The target was a P-II family nitrogen regulator from Clostridia.

Target sequence: MQLVIMIIHDSDHMNSILVKMMEAGIKGGSLIDCEGALQAIGRASSDPPPVFGSLREYLNPESAAKNKLLLCAMEDEKVAVAKQIANEVTGGLSKPNTGVMFCLPLLSHEGLK

Starting antibody Fv, numbered sequentially along each chain: VH: QVQLVQSGGGLVKPGGSLRLSCAASGFTLGDEHMSWIRQAPGKGLEWVSDISAGSGNTEYADFVKGRLTISRDNVKNSMYLHMNSLRVEDTAVYYCARGYPFFAVWGQGTLVTVSA VL: EIVMTQSPGTLSLSPGETATLSCRASQMIYNSGIAWYQQRRGQAPRLLIYGASNRFTDTPDRFRGSGSGTDFILTISRLEPEDFAVYYCQYSRISGVTFGQGTKLEIK

Computed backbone of the complex, before any changes:
């Protein structure tokens, strides 16, 4: 059993991923609003750091607006299900400013049904 | 343990109808993504249709739309393939399978023969 | 539409040898959607590999999946008599499933 951590930059993509995961038999999960480290640095500074070309986008509130973080526990074979859904909905997690997925083994759990 | 047991099938004439059954044990069928996959004699595997967990949304391959209908009965923990207007080229072994995007559990297969 | 093309169509080998089975997609696809199945004569297919390289439960470690993009490989080392069967690759999309046409691995 694994904990999947999925961070998706586009909230419409995250909503579609959640629906498709439910349709594939993956239930539950918790959704959290989050932000990237460069966005947090830009907000914390009264004088934003000078940045080069494409990096400037990471400090722009509109382009780095609300990321969605999904926490979802699932069986090992369901992790591949979640990966395929995320890739199809987003057009590929490897694309810039799209998202990231982490998979961690669960040593134990309580409260899962 | 987890099983899919199929029934139905047999010989029918072109234009005929048939209902294939797939009964699940060891899990709740309505909580899983379920599919029908067929294999003509001596040929490869061909996806036919599926039904989503929960809501029961259905998808069909283009070659079978309008003639084959997938359904689910959660009380009997079973799914069905309703086959109408059958053609000789529909002759195949039909498998039910659990999973998405991969089929980890398969039924034993049911032969459907369509001939005059 | 994505087409999965397997090669060779038939592969004739002896027990103990190594088989290399190829699956090519008509366009770039995600590794997470690729699976390999074994079908012995008279039996239902059996999942061997999912997500391009992950062995399914009870798949022997002599079965290895690899590849990315458009080119995927199933390698079977130290062939056993029970390994002589038909092998299918498969790619799943949200809107449907495509199988390759199969590779028959037969005893020489």
């Amino acid at each position: 059993m694994q904990l999947v951590i999925m961070i998706i930059h586009d909230s419409d993509h995250m909503n579609s991923i959640l629906v498709k995961m439910m349709e594939a038999g993956i239930k539950g999960g918790s959704l959290i609003d989050c932000e990237g480290a460069l966005q947090a640095i830009g907000r914390a500074s009264s004088d934003p750091p000078p940045v080069f070309g494409s990096l400037r986008e990471y400090l722009n509130p509109e382009s780095a607006a609300k990321n969605k973080l999904l926490l979802c526990a699932m069986e090992d074979e369901k992790v591949a299900v979640a990966k395929q859904i995320a890739n199809e909905v987003t057009g590929g997690l490897s694309k810039p400013n799209t998202g990231v997925m982490f998979c961690l083994p669960l040593l134990s759990h309580e409260g899962l049904k | 343990q987890v099983q899919l047991v199929q029934s139905g099938g047999g010989l029918v004439k072109p234009g005929g109808s048939l209902r294939l059954s797939c009964a699940a044990s060891g899990f709740t069928l309505g909580d899983e993504h379920m599919s029908w996959i067929r294999q003509a004699p001596g040929k490869g595997l061909e996806w036919v249709s599926d039904i989503s967990a929960g809501s029961g949304n259905t998808e069909y391959a283009d070659f079978v739309k309008g003639r084959l209908t997938i359904s689910r009965d959660n009380v009997k923990n079973s799914m069905y393939l309703h086959m109408n207007s059958l053609r000789v080229e529909d002759t195949a072994v039909y498998y039910c399978a659990r999973g998405y995007p991969f089929f980890a559990v398969w039924g034993q297969g049911t032969l459907v023969t369509v001939s005059a | 539409e994505i087409v999965m093309t397997q090669s060779p169509g038939t592969l004739s080998l002896s027990p103990g040898e190594t088989a290399t089975l190829s699956c090519r997609a008509s366009q770039m696809i995600y590794n997470s959607g690729i699976a390999w199945y074994q079908q012995r004569r008279g039996q239902a297919p059996r999942l061997l590999i999912y997500g391009a390289s992950n062995r399914f439960t009870d798949t022997p470690d002599r079965f290895r999946g690899s590849g990315s993009g458009t080119d995927f490989i199933l390698t079977i080392s130290r062939l056993e008599p029970e390994d002589f069967a038909v092998y299918y690759c498969q790619y799943s999309r949200i809107s449907g499933v495509t199988f390759g046409q199969g590779t028959k691995l037969e005893i020489k």

All structures and outcomes here are computed predictions, with no experimental measurement behind them.

## Trial 1: VH D31E

VH D31E was predicted to be tolerated, and the starting Fv remained the working design. VH Asp31 formed a salt bridge with target Lys27, and glutamate, one methylene longer, made the same pairing without an evident benefit.

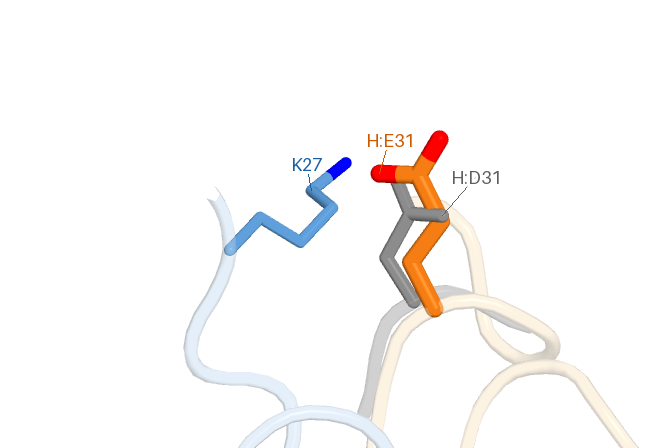
VH D31E beside target Lys27, with the old side chain in gray, the new one in orange and the target residue in blue. Throughout, dashed lines are the polar contacts of just the one model drawn; the text counts only contacts that most of the models share.

## Trial 2: VH A53K/VL S32E

VH A53K/VL S32E was predicted to destabilize the complex severely and was discarded. VH Ala53 had rested against target Glu23, their backbones hydrogen-bonded, while VL Ser32 had contacted target Lys83 and hydrogen-bonded to Gln84 and Asn87. The variant could not be placed reliably on the target. Long, charged side chains may have crowded either site, but their effects were not separated.

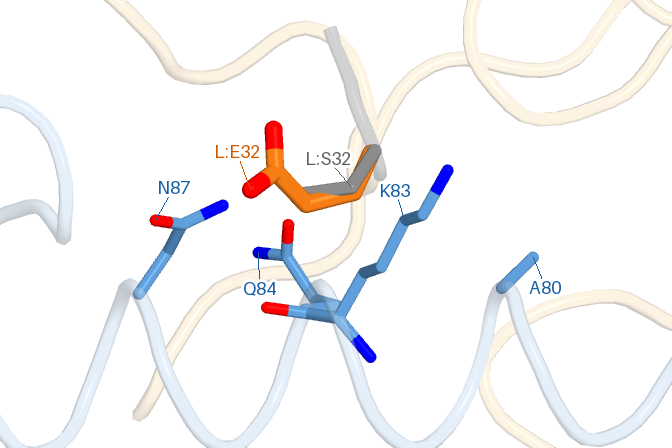
VL S32E, overlaid on the earlier design's pose, with target Ala80, Lys83, Gln84 and Asn87.

## Trial 3: VH G54Y

With VH G54Y, the modelled interaction got stronger, and the mutation entered the working design. Glycine had made no consistent contact, whereas tyrosine lay against target Met22 and Lys27. Neighbouring VH Ser55 also gained a hydrogen bond to target Glu23.

These gains apparently outweighed the loss of salt bridges from VH Asp31 to target Lys27 and from VL Arg93 to target Glu88, and of packing between VL Tyr30 and target Gly91.

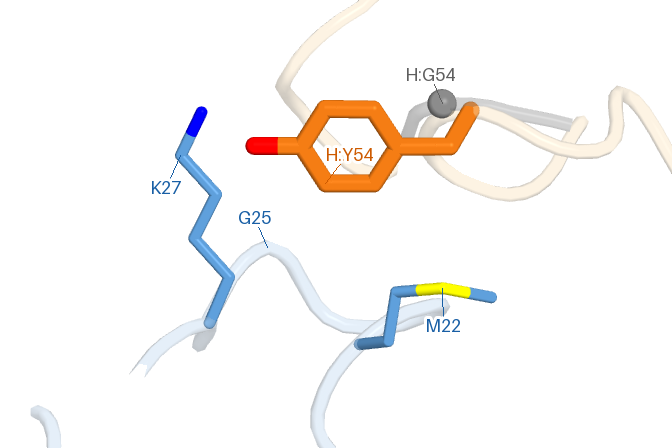
VH G54Y with target Met22, Gly25 and Lys27.

## Trial 4: VH S55G/VL Y30N

VH S55G/VL Y30N was far inferior by the score and was not kept. Glycine removed the VH Ser55 hydroxyl that had bonded to target Glu23. Asparagine replaced VL Tyr30, which had covered target Asn87, Glu88 and Gly92 and hydrogen-bonded to the Gly91 backbone. No dependable binding arrangement emerged, and either loss could have contributed.

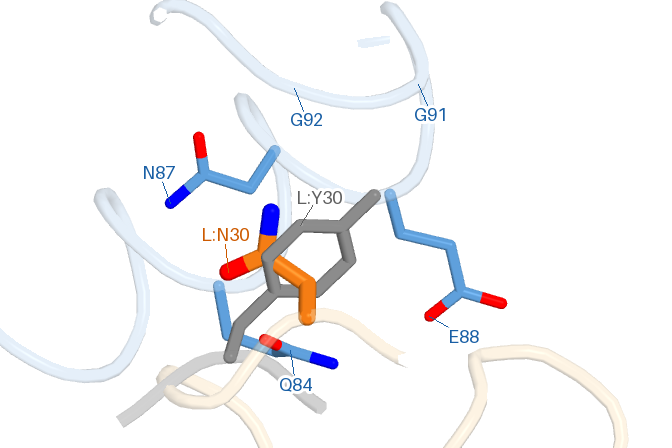
VL Y30N with target Gln84, Asn87, Glu88, Gly91 and Gly92.

## Trial 5: VL Y30G

VL Y30G alone was predicted to be highly damaging, so tyrosine stayed. Glycine offered neither a ring to cover target Asn87, Glu88 and Gly92 nor a hydroxyl to reach the Gly91 backbone, and the placement of the Fv became uncertain. This suggested that VL Tyr30 anchored the binder where the target helix gives way to a loop.

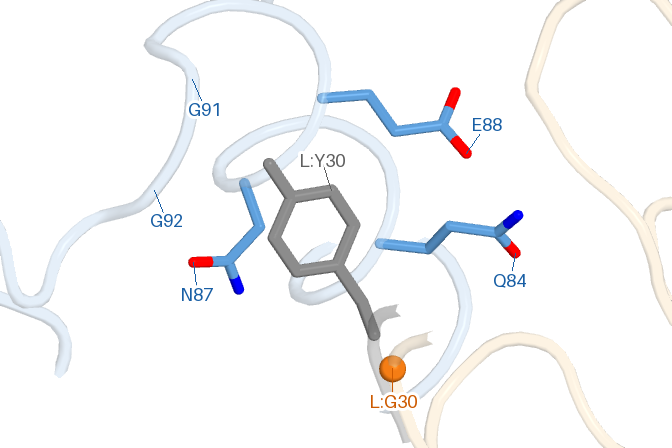
VL Y30G with target Gln84, Asn87, Glu88, Gly91 and Gly92.

## Trial 6: VH S55T/VL I94L

VH S55T/VL I94L was predicted to stabilize the complex, and both mutations were carried forward. VH Thr55 kept the hydrogen bond to target Glu23 and, bearing an extra methyl group, also packed against it. VL Leu94 reproduced isoleucine's contacts with target Lys20 and Glu88, including the bond from its backbone to Glu88. VL Tyr30 regained its packing against target Gly91. A closer fit around preserved hydrogen bonds may explain the gain, though neither mutation was tested alone.

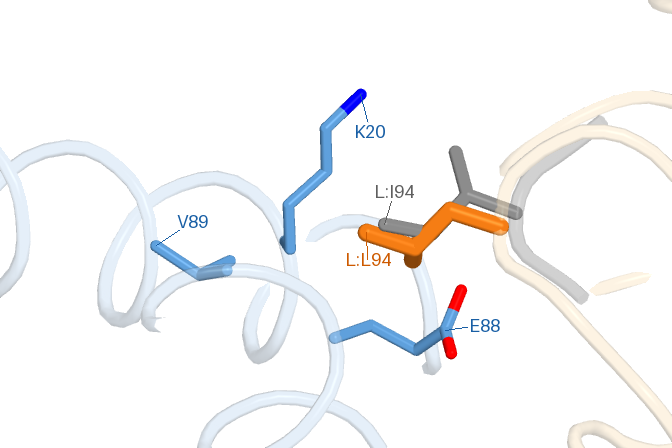
VL I94L with target Lys20, Glu88 and Val89.

## Trial 7: VH P101A/VL S92T

VH P101A/VL S92T was superior by the score and became the working design. VH Pro101 had touched target Val81 and Gln84, while alanine kept only Val81. VL Thr92, like serine, bonded to target Gln84 through its backbone. Elsewhere, VH Tyr100 reached target Val81 and VL Leu94 reached target Val89. The pair may therefore have helped by letting neighbouring residues settle onto nonpolar parts of the helix.

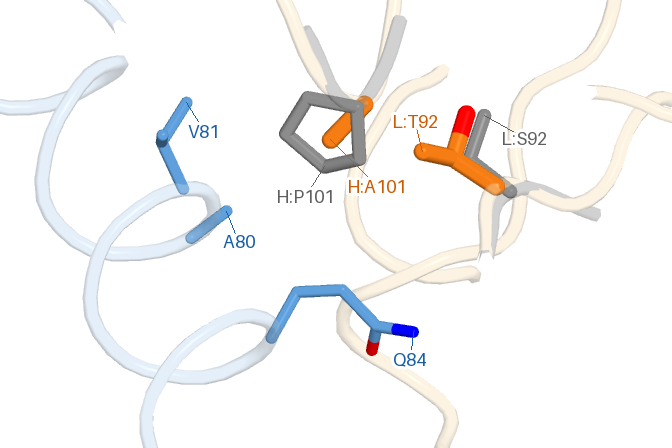
VH P101A/VL S92T with target Ala80, Val81 and Gln84.

## Trial 8: VL Y50K

The framework mutation VL Y50K weakened the modelled interaction and was rejected. Tyrosine had lain against target Glu77 and Ala80, whereas lysine only grazed these and Asp76. VH Arg98 gained a salt bridge to target Glu77, but VH Phe102 shifted from that residue to Ala80, and VH Thr55 lost its hold on target Glu23. Even beside acidic residues, a positive charge seemed a poor substitute for the ring.

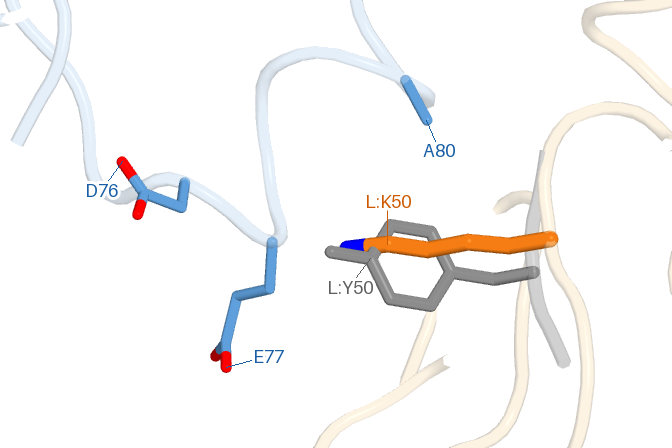
VL Y50K with target Asp76, Glu77 and Ala80.

## Trial 9: VH D31R

VH D31R left the modelled interaction essentially unchanged and was not adopted. By this stage VH Asp31 only brushed target Gly25, as did arginine. Tolerance of a charge reversal suggested that this peripheral position contributed little.

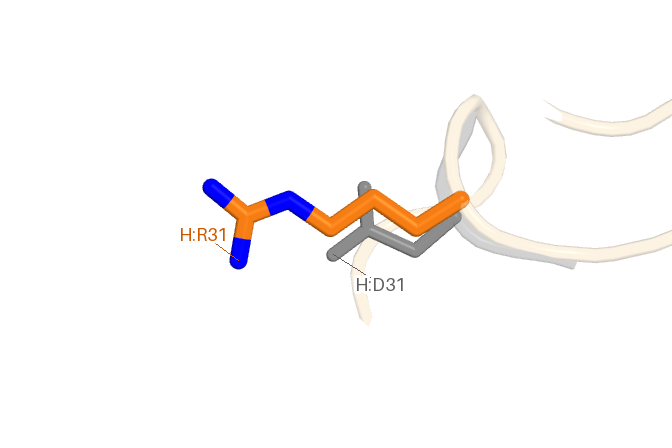
VH D31R, with no target residue near enough to be drawn.

## Trial 10: VH D31N/VL G33S

A large destabilization was predicted for VH D31N/VL G33S, and neither mutation was retained. VH residue 31 stayed in marginal contact with target Gly25, and VL Ser33 preserved glycine's backbone hydrogen bond to target Gln84. However, VL Tyr91 lost its bond and packing with Gln84, and VL Arg93 lost contact with target Glu88. Since VH position 31 had tolerated other changes, the likelier cause was a serine side chain disturbing the adjacent VL loop.

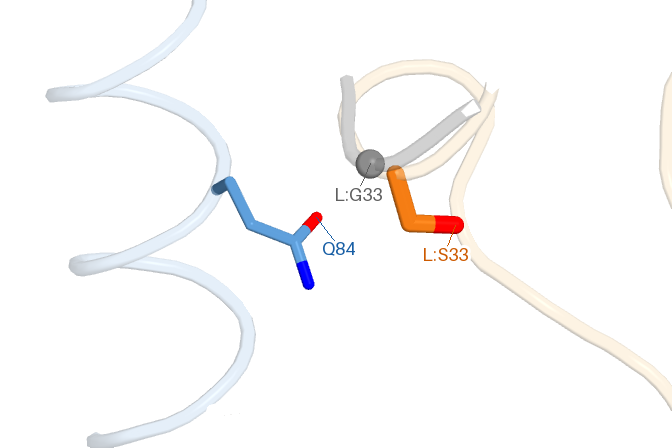
VL G33S with target Gln84.

## Trial 11: VH F102I

VH F102I was about equal by the score, and the working design kept phenylalanine. Both side chains packed against target Glu77 and Val81, suggesting that nonpolar bulk sufficed here without aromaticity. VL Tyr50 gained contact with target Asp76, while VL Leu94 lost contact with target Val89.

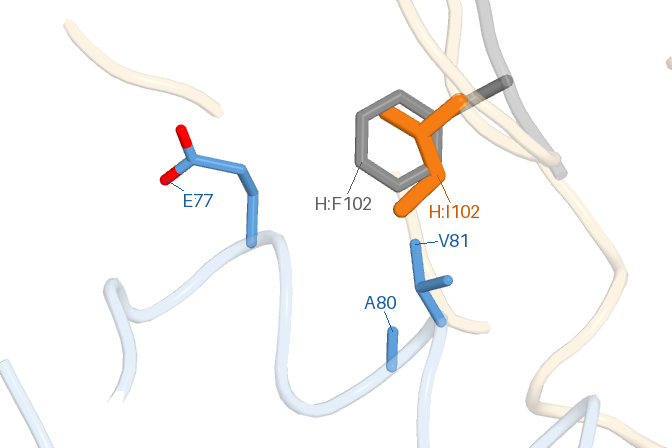
VH F102I with target Glu77, Ala80 and Val81.

## Trial 12: VH D31L/VL R93Y

VH D31L/VL R93Y was predicted to be damaging and was dropped. VH Leu31, like aspartate, scarcely reached target Gly25. VL Arg93 had packed against target Glu88, but tyrosine only skimmed Glu88 and Gln84, and VH Thr55 lost its packing against target Glu23. The flexible, positive arginine may have suited the acidic surface better than a rigid ring, although its replacement was not tested alone.

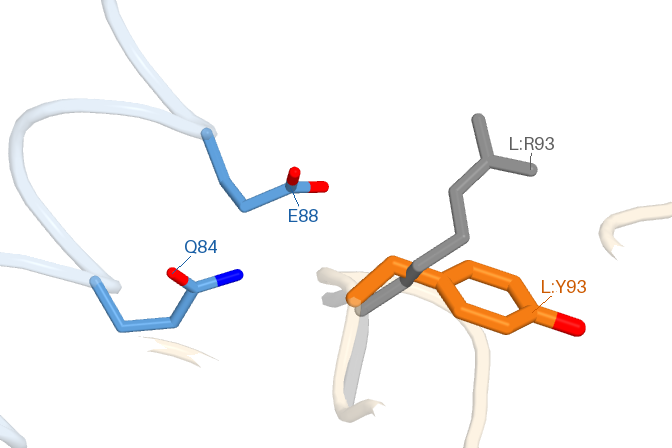
VL R93Y with target Gln84 and Glu88.

## Trial 13: VH A101F

The modelled interaction got weaker with VH A101F, so alanine was retained. Phenylalanine extended the contact from target Val81 to Gln84 and Ile85. Meanwhile, VH Phe102 moved from target Glu77 to Ala80, and VH Thr55 lost both its bond and its packing with target Glu23. The bulky ring probably gained its local contacts by displacing other parts of the interface.

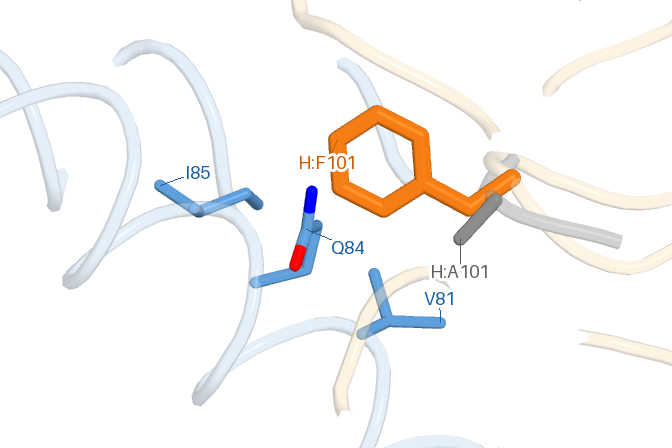
VH A101F with target Val81, Gln84 and Ile85.

## Trial 14: VH N57R/VL Y30L

VH N57R/VL Y30L was inferior by the score and was set aside. VH Arg57 replaced asparagine's hydrogen bond to target Glu23 with a salt bridge. VL Leu30 still touched target Gln84 and Asn87 but lacked tyrosine's contact with Glu88 and its bonds to the Gly91 and Gly92 backbones. Packing was also lost between VL Tyr91 and target Gln84, and between VL Leu94 and target Val89. The new salt bridge apparently did not offset these losses.

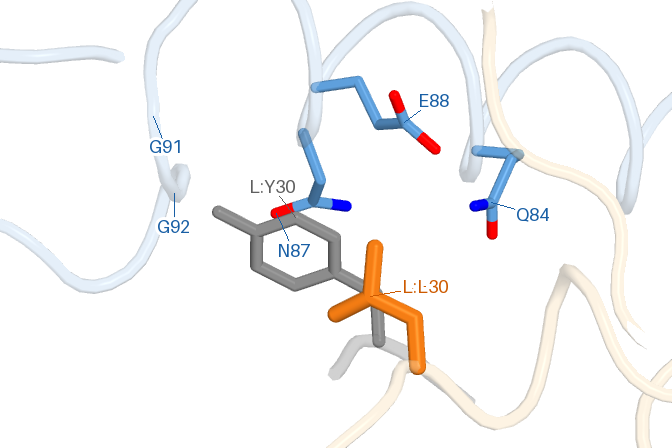
VL Y30L with target Gln84, Asn87, Glu88, Gly91 and Gly92.

## Trial 15: VL S32W/L94R

VL S32W/L94R was predicted to destabilize the complex greatly, leaving the working design unchanged. VL Trp32 lay against target Gln84 and Asn87 but gave up serine's hydrogen bonds to Gln84 and contact with Lys83. VL Arg94 hardly reached target Glu88, whereas leucine had engaged Lys20, Glu88 and Val89. VL Tyr30 also lost its bonds to the target backbone. Both excess bulk at VL position 32 and a charge at VL position 94 were plausible causes.

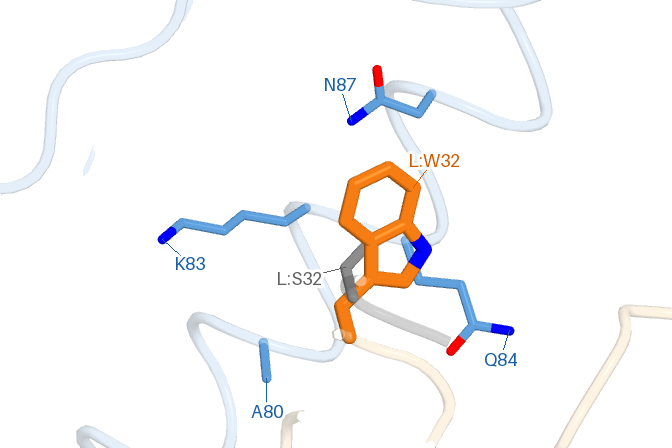
VL S32W with target Ala80, Lys83, Gln84 and Asn87.

## Trial 16: VL Y30D/G51S

With VL Y30D/G51S, the modelled interaction became much weaker, and the pair was discarded. VL Asp30 maintained none of tyrosine's contacts, while VL Ser51, like glycine, only grazed target Ala80. VL Ser32 lost contact with target Lys83 and its bond to the Gln84 backbone. Gains elsewhere, including a restored salt bridge from VH Asp31 to target Lys27, did not compensate. Losing the ring and placing an acid near target Glu88 seemed the likeliest explanation.

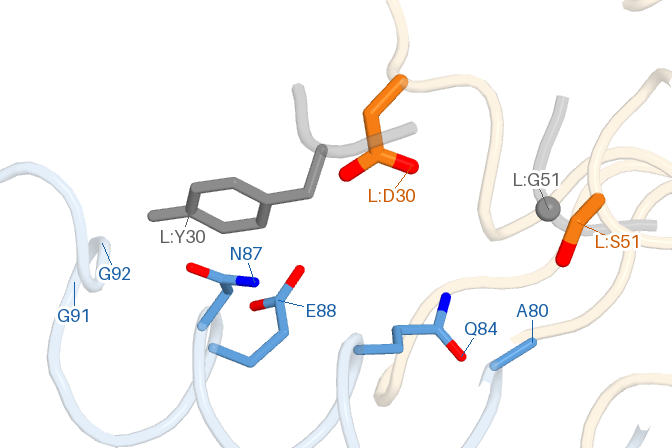
VL Y30D/G51S with target Ala80, Gln84, Asn87, Glu88, Gly91 and Gly92.

## Trial 17: VH Y54W/VL Y91S

VH Y54W/VL Y91S was predicted to be severely damaging and was not carried forward. VH Trp54 preserved the packing against target Met22 and Lys27. VL Tyr91 had hydrogen-bonded to target Gln84 and Glu88 and rested against Gln84, but serine made no lasting contact. VH Thr55 and VL Leu94 also lost packing against target Glu23 and Val89, respectively. The contacts pointed to serine being too short to reach the helix, though a cost from tryptophan could not be excluded.

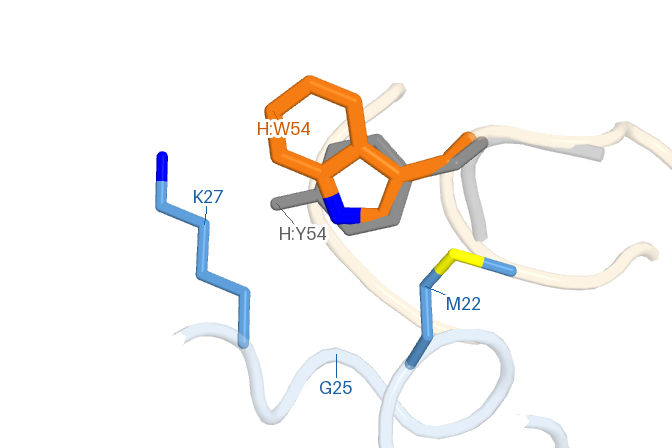
VH Y54W with target Met22, Gly25 and Lys27.

## Final design and target preferences

The best design was that of trial 7, carrying VH G54Y/S55T/P101A and VL S92T/I94L. It was far superior to the starting Fv by the score, and its interface was predicted with confidence.

Final sequence: VH: QVQLVQSGGGLVKPGGSLRLSCAASGFTLGDEHMSWIRQAPGKGLEWVSDISAYTGNTEYADFVKGRLTISRDNVKNSMYLHMNSLRVEDTAVYYCARGYAFFAVWGQGTLVTVSA VL: EIVMTQSPGTLSLSPGETATLSCRASQMIYNSGIAWYQQRRGQAPRLLIYGASNRFTDTPDRFRGSGSGTDFILTISRLEPEDFAVYYCQYTRLSGVTFGQGTKLEIK

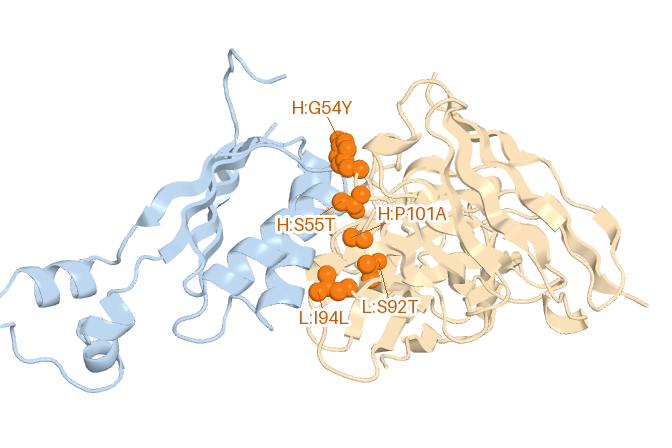
The whole final complex, with the target in pale blue, the binder in pale orange and the side chains that differ from the start as orange spheres.

Along the target helix bearing Gln84 and Glu88, the predictions favored tyrosines at VL positions 30 and 91, where ring packing was combined with hydrogen bonding. Every variant lacking either fared worse, although only VL Tyr30 was replaced in isolation. Around them, the favored design kept small VL Ser32 and Gly33 against target Gln84, a backbone bond from VL Thr92 to the same residue, and VL Arg93 and Leu94 against target Glu88. Near target Glu77, Ala80 and Val81, the predictions preferred the ring of VL Tyr50, a small residue at VH position 101 and a sizeable nonpolar one at VH position 102.

On the target patch from Met22 to Lys27, an aromatic ring at VH position 54 was predicted to be advantageous, with VH Thr55, Asn57 and the Ala53 backbone bonding to target Glu23. VH Glu32 and Tyr100 also made contacts but were never varied, and VH position 31 accepted either charge. Overall, the predictions argued against trading the interface tyrosines for smaller or charged residues, enlarging the small residues that face the helix, and adding a contact or salt bridge at the expense of established hydrogen bonds.